Researcher: The target is a HigA-family addiction module antidote protein from Yersiniaceae: MSVQHPGEVIQAAVEASGLTLRQVGEKVGISHATLSRLINKKAQLTAEAAVKLGGFCNETPLALLSIQNRYDLAQIMGDDAQI

The starting design is a 94-residue minibinder: MEEEKERDEKAIRARALKEFFRKRRGNIDQQLDLLEKEIDSDSDDTDGAGEFLAVMYEIFKKFAKADPDSVSPEFQALIRRFLRLIRKVRRKKS

Structure prediction before any mutation:
């Protein structure tokens, strides 16, 4: 069973919005390069980014960060990471 | 033969957990700041806080289990802060 990355939640919200990645970045205050890296699982979600993205993604910032932390734990521990 | 392989894998995991926390120390501090702000707010929405605490507790537990000898005083302070926040959430929910 694969562990979700916060980039999957962000990508779904971007797709649902109908906005370009640049337009989303301007709306939430995050560069489109950073958003692209998050969506492609190339960057870790920071607390600052979670605050900026929460409302757009219809998630609390802590919920987004929990997803990131679960993903990171799974990468380190393998199958034992499930909570 | 297989015991050596398992020991090597545990050492690799311990090193990876150590690096995980070292690379993210500032981000973890910011996450705990955000959590404390949420706990102190008038909002009664604690579902995100509870999920966050459960995940972080498992991560800290696995780190302490994997490499207890490298738990620095700074890391111990972080764990103590985390445990205080757990109690704070429990009081808010009661």
């Amino acid at each position: 069973m694969s562990v979700q990355h916060p980039g999957e939640v962000i990508q779904a919200a971007v797709e649902a919005s109908g906005l370009t990645l640049r337009q989303v970045g301007e709306k939430v205050g995050i560069s489109h390069a950073t958003l692209s890296r998050l969506i492609n699982k190339k960057a870790q979600l920071t607390a600052e980014a979670a605050v900026k993205l929460g409302g757009f993604c219809n998630e609390t910032p802590l919920a987004l960060l929990s997803i990131q932390n679960r993903y990171d734990l799974a990468q380190i521990m393998g199958d034992d990471a499930q909570i | 033969m297989e015991e050596e392989k398992e020991r090597d894998e545990k050492a690799i995991r311990a090193r990876a957990l150590k690096e995980f926390f070292r690379k993210r120390r500032g981000n973890i501090d910011q996450q705990l700041d955000l959590l404390e702000k949420e706990i102190d707010s008038d909002s009664d929405d604690t579902d995100g806080a509870g999920e966050f605490l459960a995940v972080m507790y498992e991560i800290f537990k696995k780190f302490a289990k994997a490499d207890p000898d490298s738990v620095s005083p700074e890391f111990q302070a972080l764990i103590r802060r985390f445990l205080r926040l757990i109690r704070k959430v429990r009081r808010k929910k009661s």

Where do they meet?

Modeller: The structures and outcomes here are all predictions, with no experimental test behind them. Two binder helices lie across a mostly helical site. The binder's L34, L35 and F52 cover a hydrophobic patch made of target V51, L62 and L65, while its L17, F20, I59 and K62 cover another made of target L73, I76 and M77. Between the patches, binder Q31 hydrogen-bonds to target N69, and binder R24 and E51 form salt bridges with target D72 and R70, respectively.

Researcher: What does L17->Q + N27->F do? In the binder's first helix, L17 rests against target I76 and M77, and N27 hydrogen-bonds to the backbone of target A47.

Modeller: That variant ranks far lower than the start, and it cannot be placed reliably on the target. Glutamine may weaken a hydrophobic contact, and phenylalanine's side chain cannot make the hydrogen bond, but their effects can't be separated.

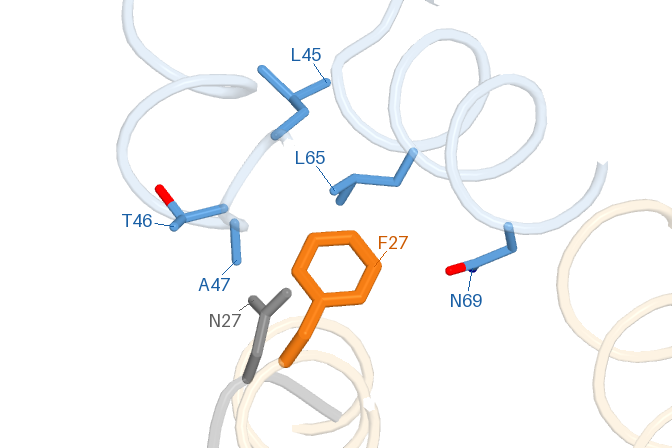
The N27->F swap, overlaid on the earlier design's pose near target L45, T46, A47, L65 and N69, with the old side chain gray, the new one orange and target residues blue. Here and below, any dashes link polar atoms that lie close in one sampled model; a bond that most other predictions lack is treated as absent in the text.

Researcher: And F20->Y, on the same helix? The phenylalanine lies against target D72 and I76.

Modeller: It ranks higher and becomes the current lead. Tyrosine keeps those contacts, and binder R13 gains a salt bridge with target D80. A ring with a hydroxyl plausibly suits a spot between a hydrophobic residue and an acidic one, though no hydrogen bond from it appears here.

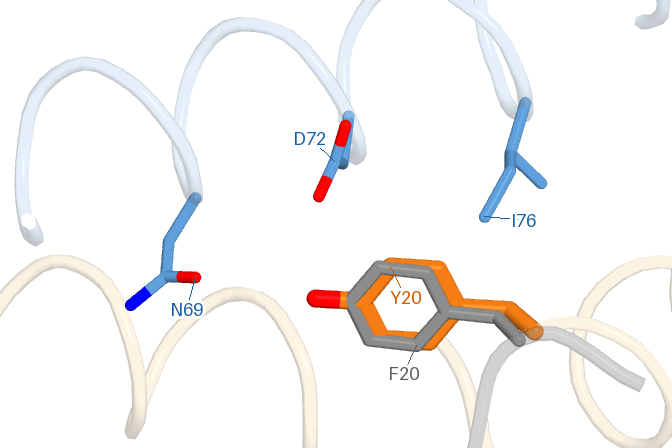
The F20->Y swap beside target N69, D72 and I76.

Researcher: Binder E9, earlier in that helix, has no consistent contact with the target. How does E9->R fare?

Modeller: The ranking is essentially unchanged, so E9 stays. The arginine reaches target I83, and binder D45 picks up a hydrogen bond to target T60, but these added contacts bring no clear benefit.

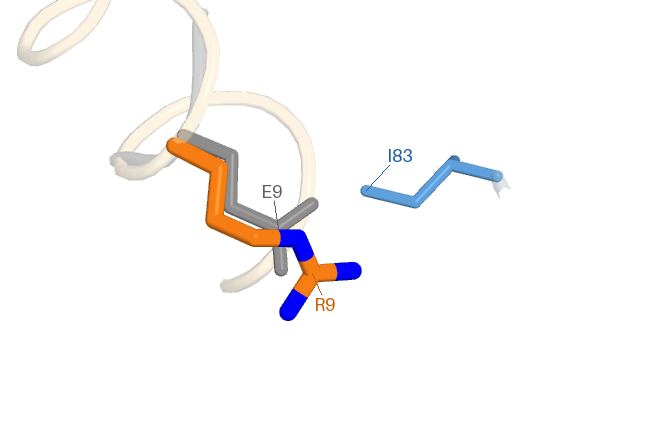
The E9->R swap with target I83.

Researcher: What about L34->A? This first-helix leucine sits against target V51 and L62.

Modeller: It ranks far lower, and no dependable arrangement of the complex emerges. Alanine is probably too short to cover that hydrophobic patch, which suggests the leucine is an anchor.

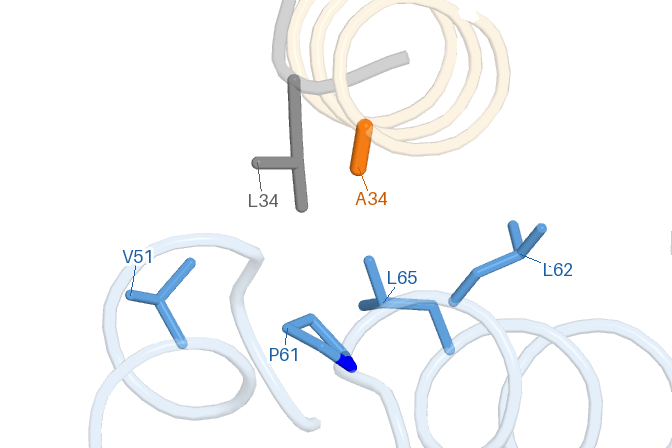
The L34->A swap among target V51, P61, L62 and L65.

Researcher: A turn away, binder Q31 touches target L65 and hydrogen-bonds to N69. What happens with Q31->H?

Modeller: The variant falls far below the current lead, and its position on the target becomes uncertain. Histidine can form hydrogen bonds, but its rigid ring likely cannot put a donor or acceptor where glutamine's flexible side chain does.

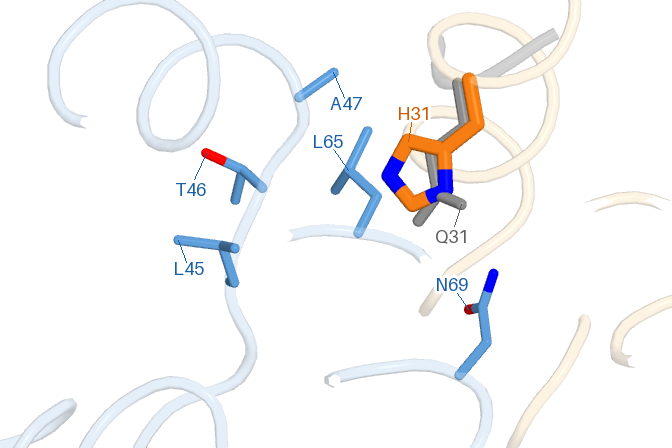
The Q31->H swap near target L45, T46, A47, L65 and N69.

Researcher: And K5->Y + Q31->I? Binder K5, early in the first helix, makes no lasting target contact, while Q31 again starts out against target L65 and N69.

Modeller: This pair also ranks far lower, with no trustworthy placement. Isoleucine has no polar group to offer N69. Given the histidine result, losing glutamine is the likelier cause, although the swap at position 5 can't be excluded.

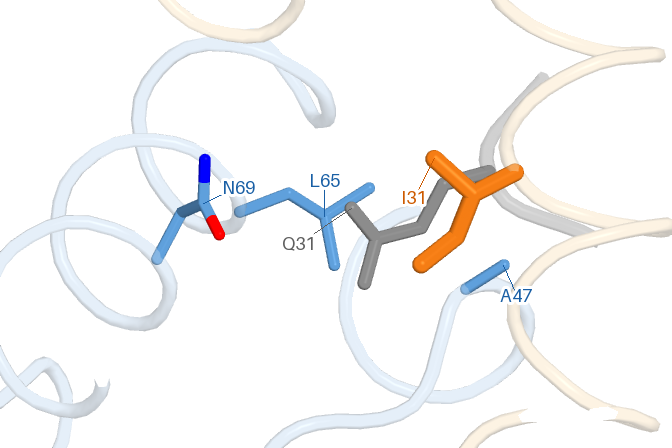
The Q31->I swap near target A47, L65 and N69.

Researcher: In the binder's second helix, G48 only grazes target T60, L62 and S66. What does G48->Y give?

Modeller: A lower ranking. Tyrosine makes contact with target T60 and A63, but the backbone of binder F52 loses its hydrogen bond to target S66. The ring may keep the helix from approaching as closely as glycine allows.

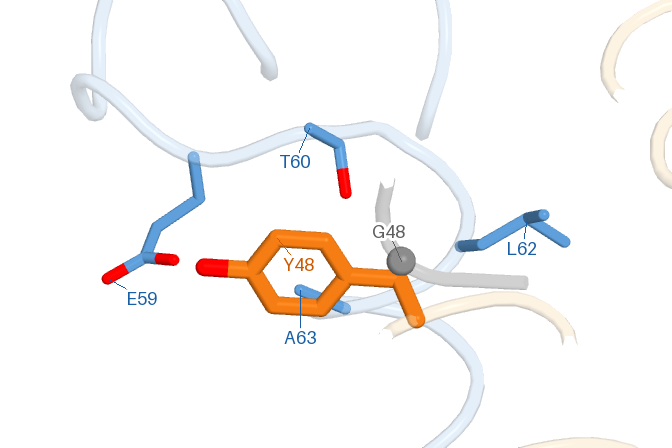
The G48->Y swap beside target E59, T60, L62 and A63.

Researcher: Farther along that helix, K62 lies across target L73 and M77. How about K62->Q?

Modeller: That ranks higher, so the current lead now carries Y20 and Q62. Glutamine keeps the contact with M77, while binder E58 settles against L73. A neutral, fairly long side chain may be easier to accommodate by this hydrophobic surface than a charged lysine.

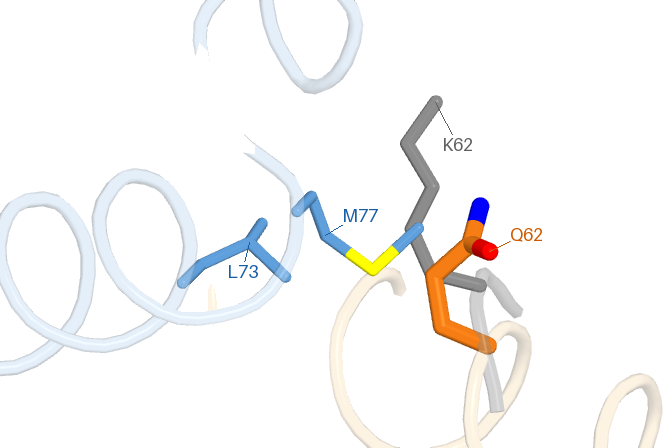
The K62->Q swap with target L73 and M77.

Researcher: Back at binder G48, with its faint contacts to target T60, L62 and S66, what does G48->L do?

Modeller: It ranks far lower. Leucine meets target L62 and A63, and binder N27 and F52 gain contacts with target T46 and S66, respectively. However, binder L34 loses touch with L62, and the F52 backbone hydrogen bond goes again. Both swaps at position 48 suggest that bulk there disturbs the neighbouring fit.

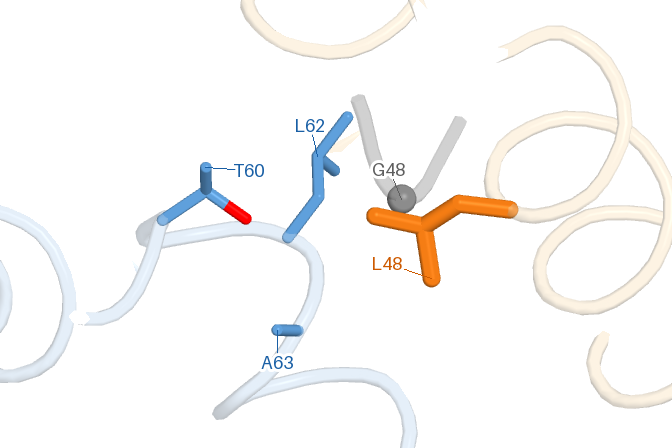
The G48->L swap beside target T60, L62 and A63.

Researcher: Binder Q62 now rests on target M77. What about Q62->S?

Modeller: Serine ranks lower, so glutamine is kept. The shorter side chain only brushes target L73 and M77, and binder E58 loses L73. Contacts gained between binder D45 and target T60, and between binder M56 and target N69, don't compensate. Being neutral seems insufficient here without the length to reach M77.

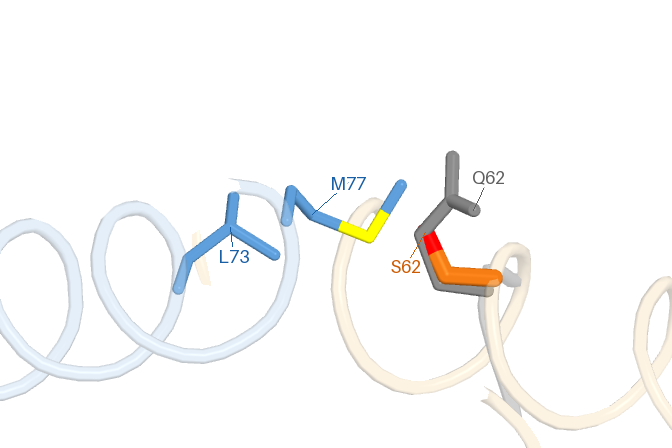
The Q62->S swap with target L73 and M77.

Researcher: E51, in the binder's second helix, forms a salt bridge with target R70. How does E51->D compare?

Modeller: It comes out about level, and E51 stays. Aspartate keeps the salt bridge and hydrogen-bonds to target S66, while binder F52 loses its backbone bond to that serine. Either acid appears to serve, perhaps because the new bond offsets the lost one.

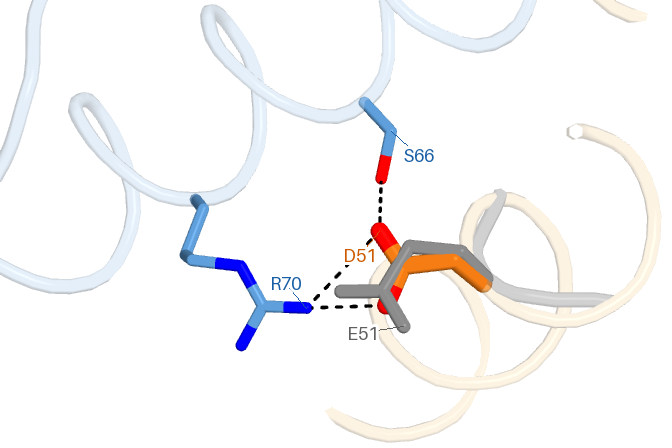
The E51->D swap with target S66 and R70.

Researcher: A turn later, binder V55 nestles against target N69 and R70. And V55->A?

Modeller: The variant ranks lower. Alanine touches target S66 and R70, but the binder loses the E51 salt bridge, the F52 backbone bond and E58's contact with target L73. In exchange, binder Y20 hydrogen-bonds to target D72 and binder Q62 reaches L73. Valine's bulk probably helps seat the helix so that its neighbours meet their partners.

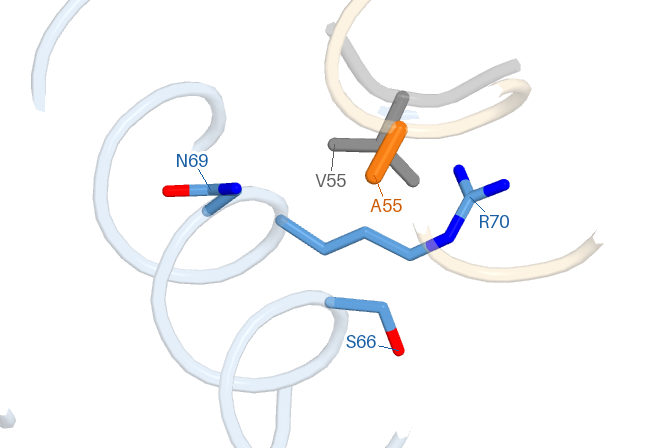
The V55->A swap near target S66, N69 and R70.

Researcher: What happens with E58->G, where the binder's glutamate leans on target L73?

Modeller: It ranks far below the current lead. Glycine hardly reaches L73, although binder D45 gains a hydrogen bond to target T60. The swap removes the side-chain carbons that cover the leucine, and glycine's flexibility may also destabilize the second helix.

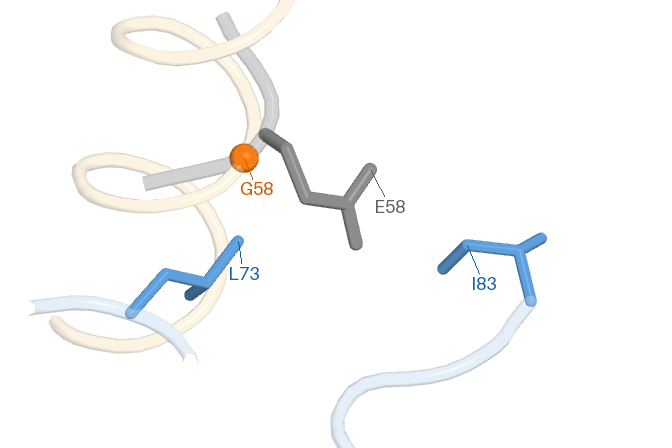
The E58->G swap with target L73 and I83.

Researcher: Its neighbour I59 contacts target N69 and L73. How does I59->V do?

Modeller: Valine ranks lower. It still touches L73 but no longer N69, so isoleucine's extra carbon seems to supply the reach needed to span them.

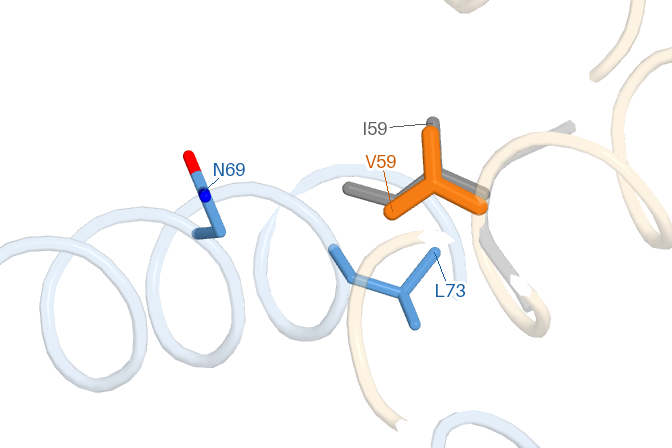
The I59->V swap with target N69 and L73.

Researcher: In the current lead, N27 on the first helix only skims target Q44, L45, T46 and A47. What does N27->W do?

Modeller: That variant ranks far lower, even though tryptophan lies against target Q44 and Q68 and hydrogen-bonds to the backbone of L45. Those contacts don't explain the drop. A large ring may fit poorly beside this loop, which would agree with the earlier variant containing F27.

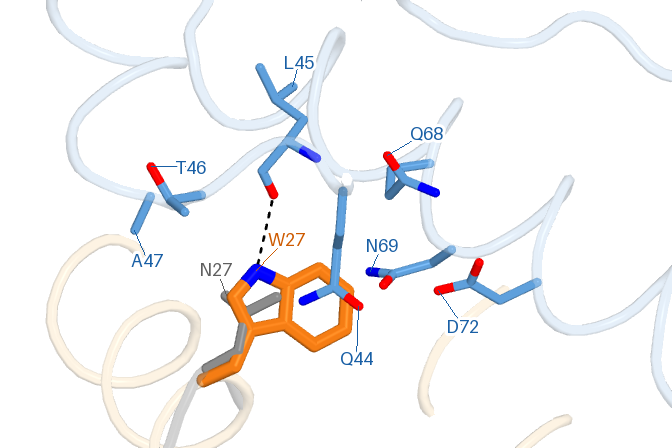
The N27->W swap among target Q44, L45, T46, A47, Q68, N69 and D72.

Researcher: And E6->R + N27->D? Binder E6, early in the first helix, has no regular target partner, and N27 has the same light contact with target Q44 through A47.

Modeller: The pair ranks higher, and both swaps are kept. R6 still has no regular partner, while D27 sits against target T46 and hydrogen-bonds to the backbone of A47. Aspartate is well suited to accepting a backbone NH near the start of a helix, so it is a plausible contributor, but no variant separates it from R6.

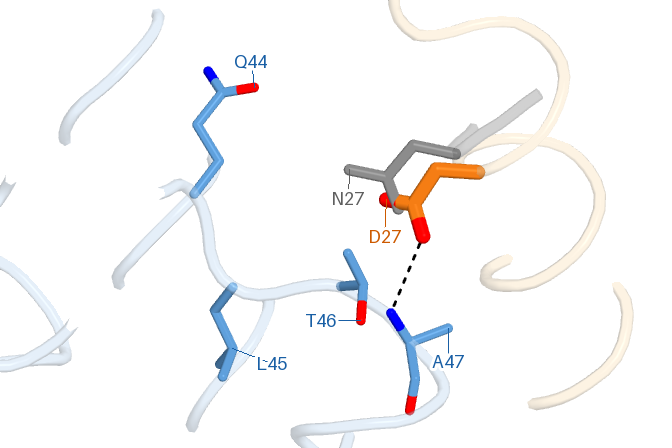
The N27->D swap beside target Q44, L45, T46 and A47.

Researcher: Which design is best overall?

Modeller: The one carrying E6->R + F20->Y + N27->D + K62->Q. It ranks far higher than the start, and its interface is predicted with confidence.

Its sequence is: MEEEKRRDEKAIRARALKEYFRKRRGDIDQQLDLLEKEIDSDSDDTDGAGEFLAVMYEIFKQFAKADPDSVSPEFQALIRRFLRLIRKVRRKKS

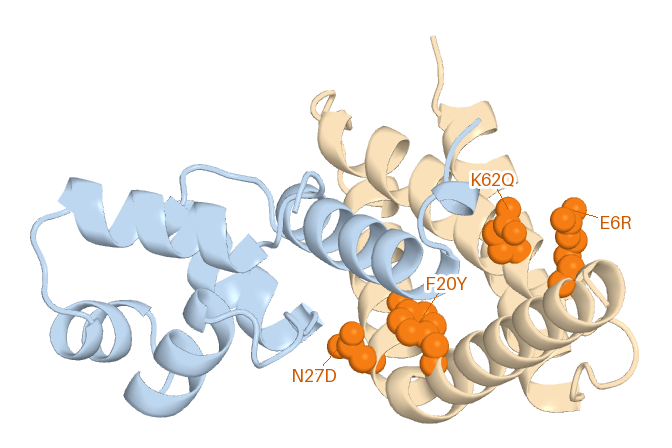
The whole final complex, with the target pale blue, the binder pale orange and the side chains that differ from the start as orange spheres.

Researcher: So what does this target want from a binder?

Modeller: The predictions favor hydrophobic side chains large enough to fill the site: binder L34 against target V51 and L62, V55 against target N69 and R70, and I59 against target N69 and L73. They also favor glutamine at binder position 31, hydrogen-bonding to target N69.

Around that core, they favor tyrosine at binder position 20 by target D72 and I76, glutamine at 62 by target M77, and a side chain at 58 that reaches target L73. Either acid at 51 can pair with target R70. Position 27 seems to suit a small polar residue, with aspartate supported only alongside R6. Binder R13, L17, R24, L35, E38 and F52 also line the modelled interface, but no variant changes them singly.

The predictions argue against shortening binder L34, V55, I59 or Q62, replacing Q31, putting glycine at 58, or adding bulky side chains at 27 or 48. At those last two positions, a larger residue can make new contacts and still rank lower.